The target is a VRR-NUC domain protein.

Target sequence: MNLAKIPADIPVFGDVNFRGKCPLETPEQISFLTLLRREFPDLAEIAVHIRNEGKRSKRQGAQQKAEGMNTGASDIVIPCEPPILIELKRRDHTLSSTSNEQLKYLINAQKLGAFACYALGAVGAMEAVRVWHTTKTAR

Starting minibinder: MFSEEEVRELRRELRELAEEFLESARILAEIAASMPDPELKRIYSELGRINVEEARRILERLER

The two are predicted to dock like this:
Amino acid sequence: MNLAKIPADIPVFGDVNFRGKCPLETPEQISFLTLLRREFPDLAEIAVHIRNEGKRSKRQGAQQKAEGMNTGASDIVIPCEPPILIELKRRDHTLSSTSNEQLKYLINAQKLGAFACYALGAVGAMEAVRVWHTTKTAR
Amino acid sequence: MFSEEEVRELRRELRELAEEFLESARILAEIAASMPDPELKRIYSELGRINVEEARRILERLER
Repeated sequence: MNLAKIPADIPVFGDVNFRGKCPLETPEQISFLTLLRREFPDLAEIAVHIRNEGKRSKRQGAQQKAEGMNTGASDIVIPCEPPILIELKRRDHTLSSTSNEQLKYLINAQKLGAFACYALGAVGAMEAVRVWHTTKTAR
Repeated sequence: MFSEEEVRELRRELRELAEEFLESARILAEIAASMPDPELKRIYSELGRINVEEARRILERLER
């Protein structure tokens, strides 16, 4: 992922210096949701995955009935106040990419008041939610 | 209603997904082993267990 193109206003949670073998995004997403359910069960109840596209719909139809296992979707939305938008990436960010469309969406959501970020792995995503929680209570 | 071929393909894809969680668990255990910080070791060991459990749930559904 090209960190240099991400404006300073969009936070990236996780260890940006980590390099090496690490889980794919789907296992990290499931790990995140499991940890979220343990620590913030009310948020986990309303968390939604936005599937990125249906180009794999022939195979995805079968996978969708097996509980949305496709989940290269990195768009996690929690419609709390303010809303949380997380683009979940691999722990080693150099093994992931971000599109200009993903970045523009996060910037626009942040301008409208959302807590919008990238997160590196499940640990990074949990850090993001904890920061959201601390920031919400400090207001 | 799914055809027999569609059911076999779904089951194959679920087995591949379970293997992905098992591979993730192996990687997380290696990460945990390499961490000098005991708290980081604990966190990554727990992530490994989460991934093993998810794989187990998928495989148990395939056994039905």

All structures and binding effects here come from computation rather than measurement.

## Variant 1

Q: Would L10F with E30D help or hurt the predicted interaction?

A: Neither, really. Binder position 10 makes no steady contact with either side chain, and the shorter Asp30 gives up only a faint touch on the target's Lys21. The starting design remains the reference.

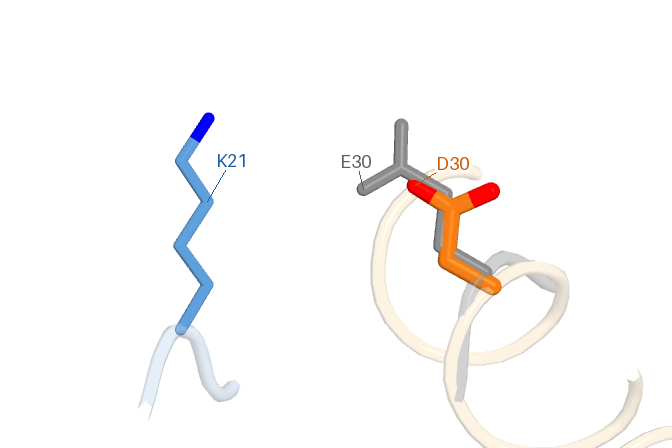
E30D beside target Lys21, with the old side chain gray, the new one orange and target residues blue. Each close-up shows one of several predicted models, with close polar atoms joined by dashes; only those that persist from model to model count as bonds in the text.

## Variant 2

Q: Would I regret ordering I43L with E46M, binding-wise?

A: Not really; predicted binding is about unchanged, and the reference stays. Leu43 trades a graze of target Val123 for packing on Leu35. Met46 rests against target Arg38 but cannot form glutamate's salt bridge. Binder Tyr44 also loses target Arg91, and binder Ile50 loses Leu35. Gains and losses may cancel.

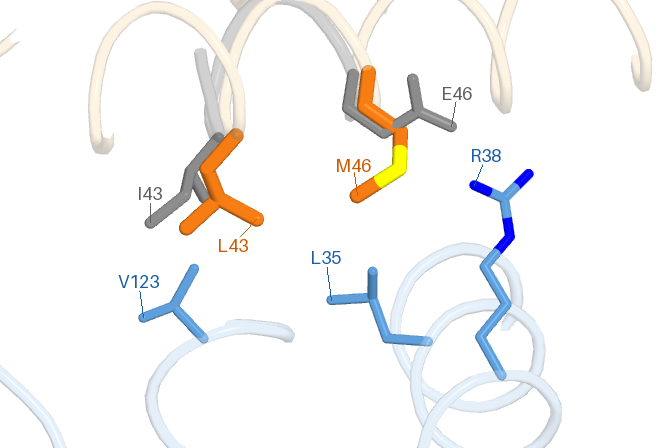
E46M and I43L with target Leu35, Arg38 and Val123.

## Variant 3

Q: What do L10F, L47F and E54D do to binding?

A: They weaken it sharply in the prediction, leaving no reliable pose. Binder Leu47 packs on target Leu35, and Glu54 on Ile30. Since L10F was tolerated earlier, the likelier causes are a bulky ring at 47 or shorter reach at 54.

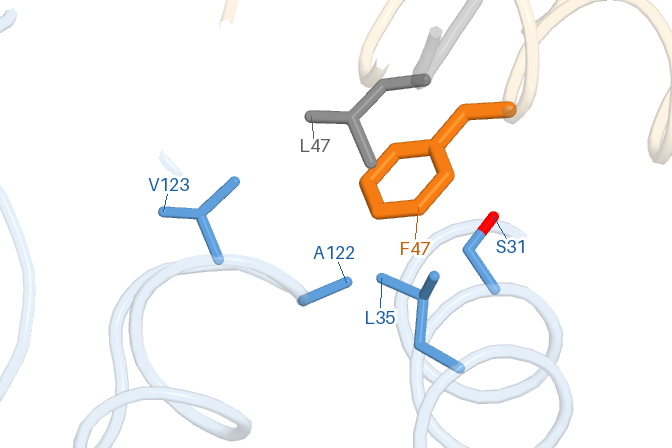
L47F with target Ser31, Leu35, Ala122 and Val123.

## Variant 4

Q: If the reference acquires L14S and E54L, which way does predicted binding move?

A: Far downward. Leu54 still meets target Ile30, but the binder shifts, its Glu20 leaving target Pro27 and its Tyr44 leaving Arg91. Position 14 has no steady target contact, so serine there may instead loosen the binder's own helix packing.

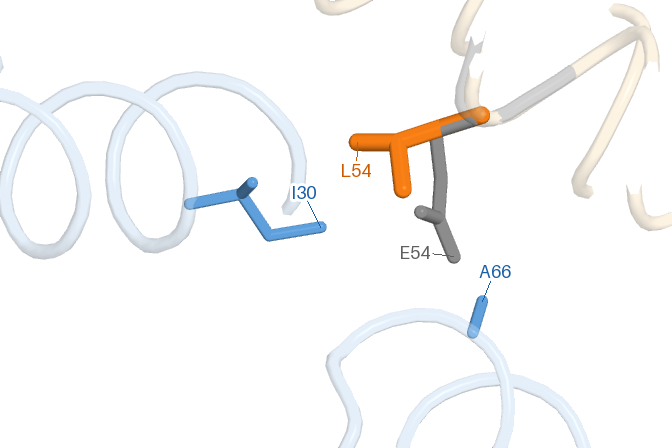
E54L with target Ile30 and Ala66, the old binder laid onto the new pose.

## Variant 5

Q: Is the combination of F2R, F21H and E30K neutral for binding?

A: No, it is predicted to be detrimental. Binder Arg2 and Lys30 make no steady contact. His21 keeps phenylalanine's partners, target Pro27 and Ile30, but a more polar ring may suit these nonpolar residues less well. Binder Glu20 also loses Pro27.

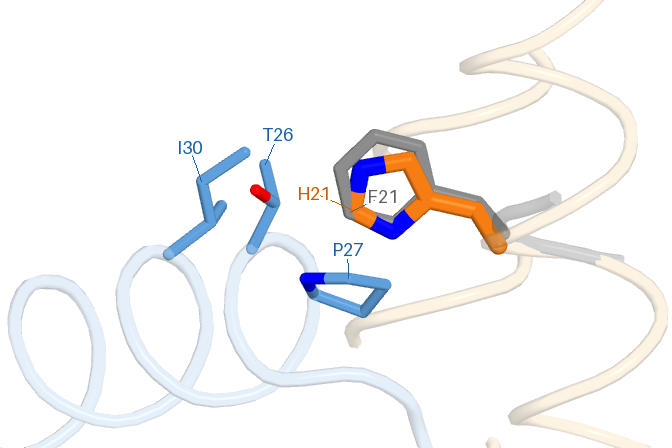
F21H with target Thr26, Pro27 and Ile30.

## Variant 6

Q: Does binding get worse or better with F2M, E9K and S24H?

A: Much worse, by prediction, with no dependable pose. Of the three original residues, only Ser24 steadily touches the target, nestling against Pro23 and Pro27. A histidine ring may be too large for that space.

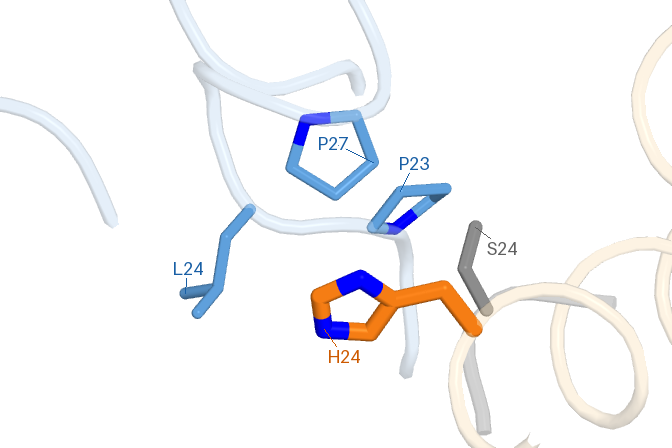
S24H with target Pro23, Leu24 and Pro27.

## Variant 7

Q: Would P38A, N51Q and L62A help or hurt?

A: Hurt, the prediction says. Gln51 keeps asparagine's hydrogen bond to target Ser31, packs on Pro27 and bonds to its backbone. Binder positions 38 and 62 have no steady target contact, so the contacts leave this decline unexplained.

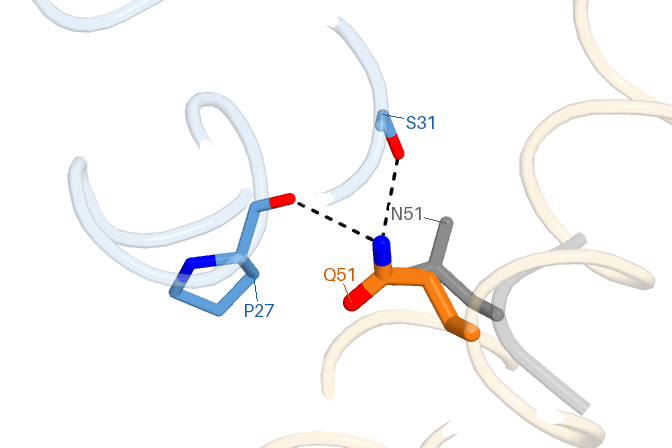
N51Q with target Pro27 and Ser31.

## Variant 8

Q: Would I regret ordering L14V, S24Y and I27M?

A: Probably; predicted binding falls steeply, and no convincing pose emerges. Binder Ile27 normally lies against target Lys21 and Cys22, while position 14 makes no steady contact. Tyr24 again puts a ring beside the target's two prolines, suggesting crowding, though the mutations are not separated.

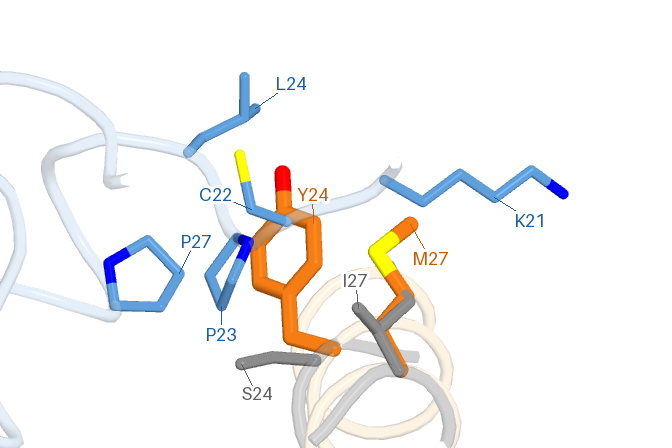
S24Y and I27M with target Lys21, Cys22, Pro23, Leu24 and Pro27.

## Variant 9

Q: What do L28Y and I31T do to binding?

A: They are predicted to strengthen it, and this becomes the reference. Binder Leu28 packs only on target Pro23. Tyrosine keeps that contact, and also packs against and hydrogen-bonds to target Glu28 and Ser31. A ring tipped with a hydroxyl plausibly suits this partly polar patch. Binder Thr31, like isoleucine, only brushes the target, so Tyr28 is the likelier contributor. The gain comes despite binder Tyr44 losing target Arg91.

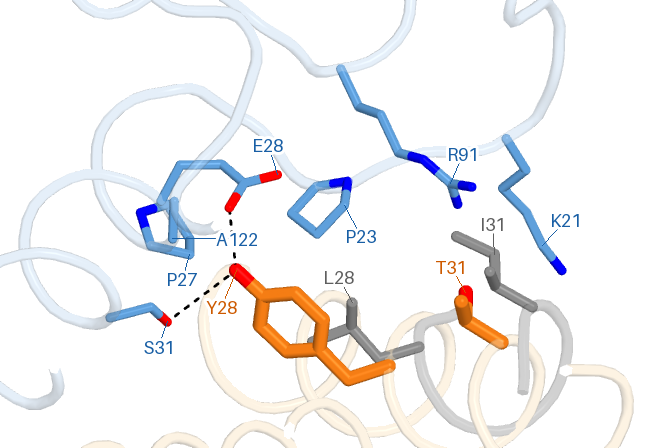
L28Y and I31T with target residues including Pro23, Glu28, Ser31 and Arg91.

## Variant 10

Q: If the reference acquires L17E, L47M and E54H, which way does predicted binding move?

A: Upward, and all three are carried into the new reference. Met47 keeps leucine's contacts with target Ser31 and Leu35, His54 keeps glutamate's with Ile30, and binder Glu20 regains target Pro27. Flexible methionine may fit more comfortably. Yet binder Glu17, replacing a leucine that grazes target Thr26, sits near the like-charged target Glu53. The contacts do not clearly explain the gain.

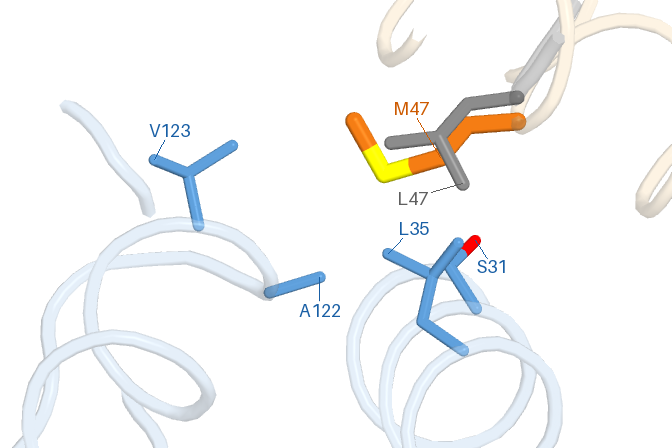
L47M with target Ser31, Leu35, Ala122 and Val123.

## Variant 11

Q: Is the combination of E17A, F21V and Y28K neutral?

A: No, it is highly detrimental in the prediction, which finds no reliable pose. Ala17 removes a possible repulsion, but the binder loses two rings: Phe21, covering target Thr26, Pro27 and Ile30, and Tyr28, with its hydrogen bonds. Those losses probably dominate.

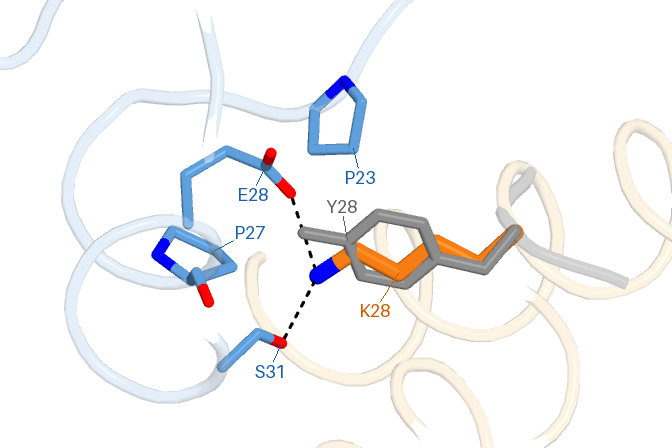
Y28K with target Pro23, Pro27, Glu28 and Ser31.

## Variant 12

Q: Does binding get worse or better with E20D, Y28P and H54V?

A: Much worse, as modelled. Asp20 keeps target Leu24 but loses Pro27, and Val54 scarcely reaches target Ile30. Binder Pro28 retains target Pro23, forfeits both hydrogen bonds and may distort the first helix. New packing by binder Met47 on target Ala122 does not compensate.

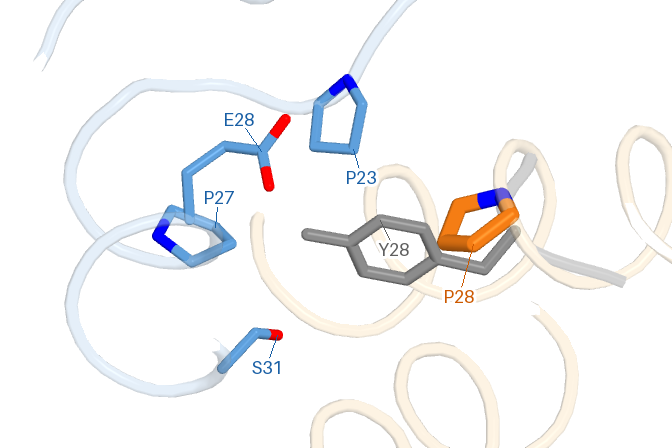
Y28P with target Pro23, Pro27, Glu28 and Ser31.

## Variant 13

Q: Would E13Q, E17D and H54L help or hurt?

A: They are expected to hurt. Asp17 escapes target Glu53, and Leu54 still packs on target Ile30. Gln13, however, loses glutamate's contact with target Arg56, perhaps because it lacks the attracting charge. Leucine at 54 has now featured in two declines, though never alone.

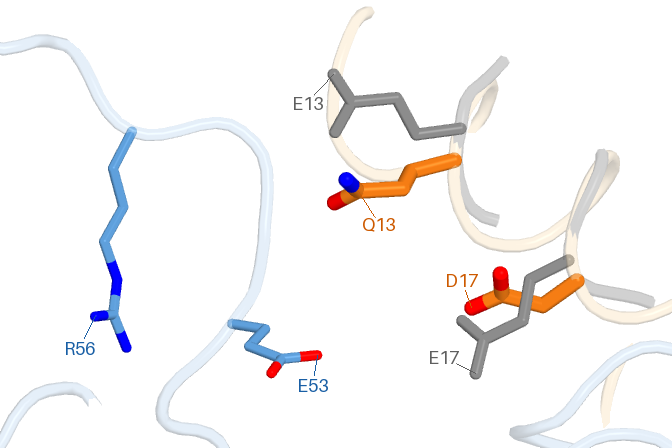
E13Q and E17D with target Glu53 and Arg56.

## Variant 14

Q: Would I regret ordering E20V, M47G and N51I?

A: Probably; predicted binding drops far, with no trustworthy pose. Glycine removes the side chain lying on target Ser31 and Leu35, and isoleucine cannot replace asparagine's hydrogen bond to Ser31. Valine is shorter than the glutamate spanning target Leu24 and Pro27. Any of these could matter.

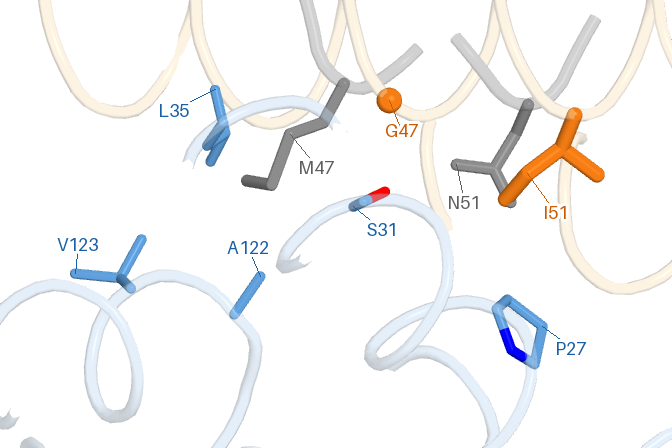
M47G and N51I with target Pro27, Ser31, Leu35, Ala122 and Val123.

## Variant 15

Q: What do I27E and I50E do to binding?

A: They weaken it in the model. Glu27 keeps isoleucine's contacts with target Lys21, Cys22 and Pro23, while Glu50 keeps target Thr34 but loses Leu35. Binder Thr31 gains a hydrogen bond to target Arg91, yet placing charges on these largely nonpolar contacts probably costs more.

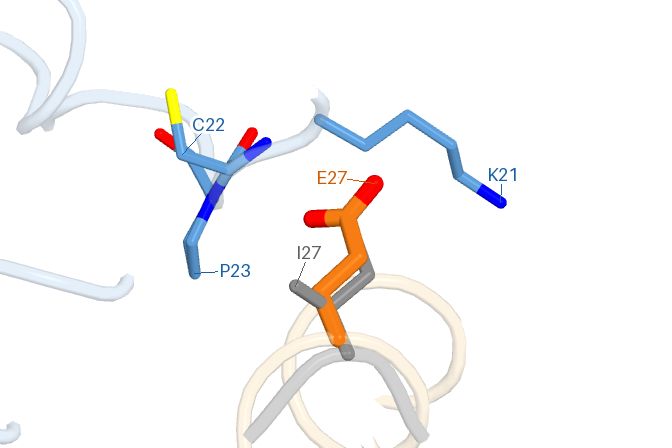
I27E with target Lys21, Cys22 and Pro23.

## Variant 16

Q: If the reference acquires E46D and N51D, which way does predicted binding move?

A: Steeply downward. Asp46 keeps the salt bridge to target Arg38 but loses the packing against it. Asp51 loses the hydrogen bond to target Ser31, and binder His54 leaves target Ile30. As E46M was tolerated in an earlier background, the new charge at 51 is the stronger suspect.

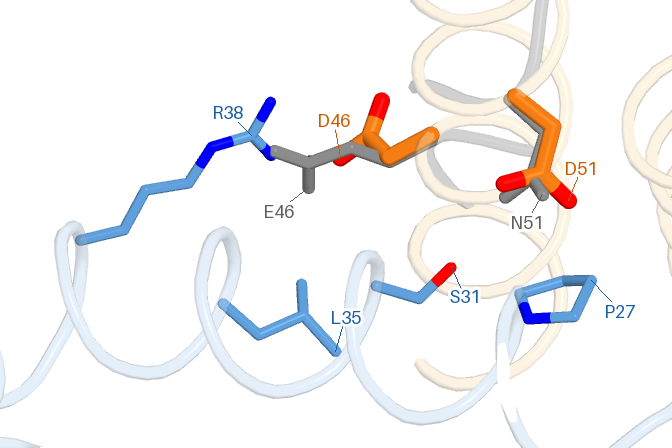
E46D and N51D with target Pro27, Ser31, Leu35 and Arg38.

## Variant 17

Q: Is the combination of E20S, S24T and L40M neutral?

A: No, the predicted loss is large. Met40 turns a light touch on target Val123 into packing, and Thr24 still meets target Pro23 and Pro27. But Ser20 loses target Leu24 and only skims Pro27, which binder Phe21 also leaves. A shorter side chain at 20, or a branched one at 24, may unsettle this cluster.

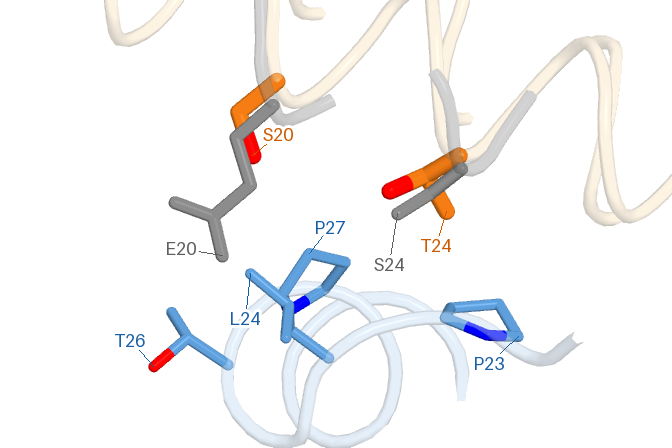
S24T and E20S with target Pro23, Leu24, Thr26 and Pro27.

## Variant 18

Q: Does binding get worse or better with F21Q, M47A and I50E?

A: Far worse, by prediction, and no credible pose remains. Both binder helices lose nonpolar side chains: Phe21 over target Pro27 and Ile30, and Met47 and Ile50 over Leu35. Too little hydrophobic contact probably survives.

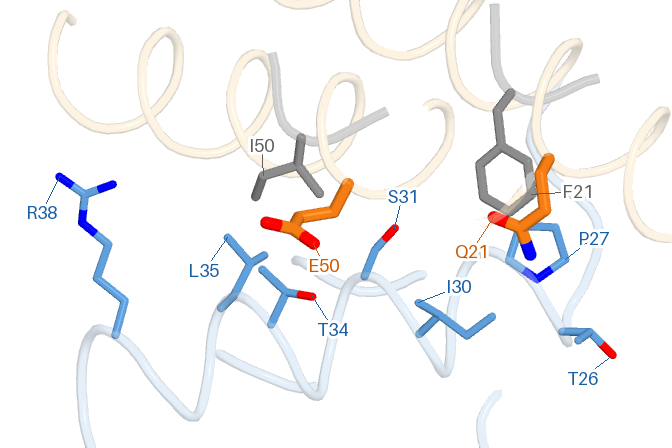
I50E and F21Q with target residues including Pro27, Ile30, Thr34 and Leu35.

## What this target wants

The best design is variant 10, carrying L17E, L28Y, I31T, L47M and E54H. Its interface is confidently modelled, and its predicted binding is far better than the starting design's.

Final sequence: MFSEEEVRELRRELREEAEEFLESARIYAETAASMPDPELKRIYSEMGRINVEHARRILERLER

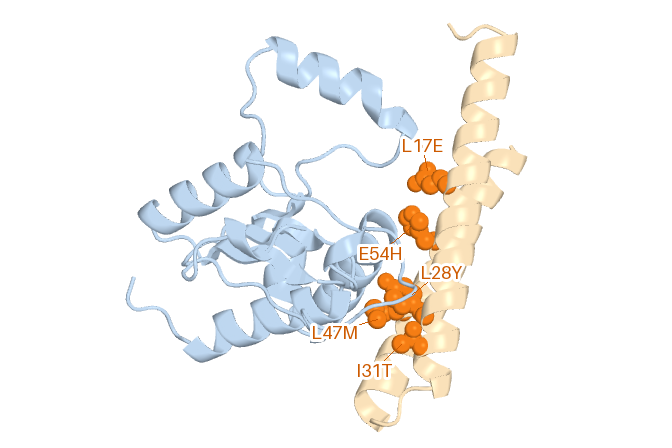
The final complex, with the target pale blue, the binder pale orange and side chains that differ from the start as orange spheres.

Because mutations always come in groups, each preference is an inference. On the binder's first helix, the predictions favor a long Glu20 across target Leu24 and Pro27, an aromatic Phe21 over Pro27 and Ile30, and a small Ser24 against Pro23 and Pro27. They also favor a nonpolar Ile27 along target Lys21 to Pro23, and a Tyr28 that hydrogen-bonds to target Glu28 and Ser31.

On the second helix, they favor nonpolar Met47 and Ile50 over target Leu35, a neutral, polar Asn51 bonding to Ser31, and His54 against Ile30. Binder Glu46 pairs with target Arg38, though that salt bridge appears replaceable.

The predictions argue against bulk at binder position 24, shortening 20 or 47, losing the rings at 21 and 28, and adding negative charge at 27, 50 or 51.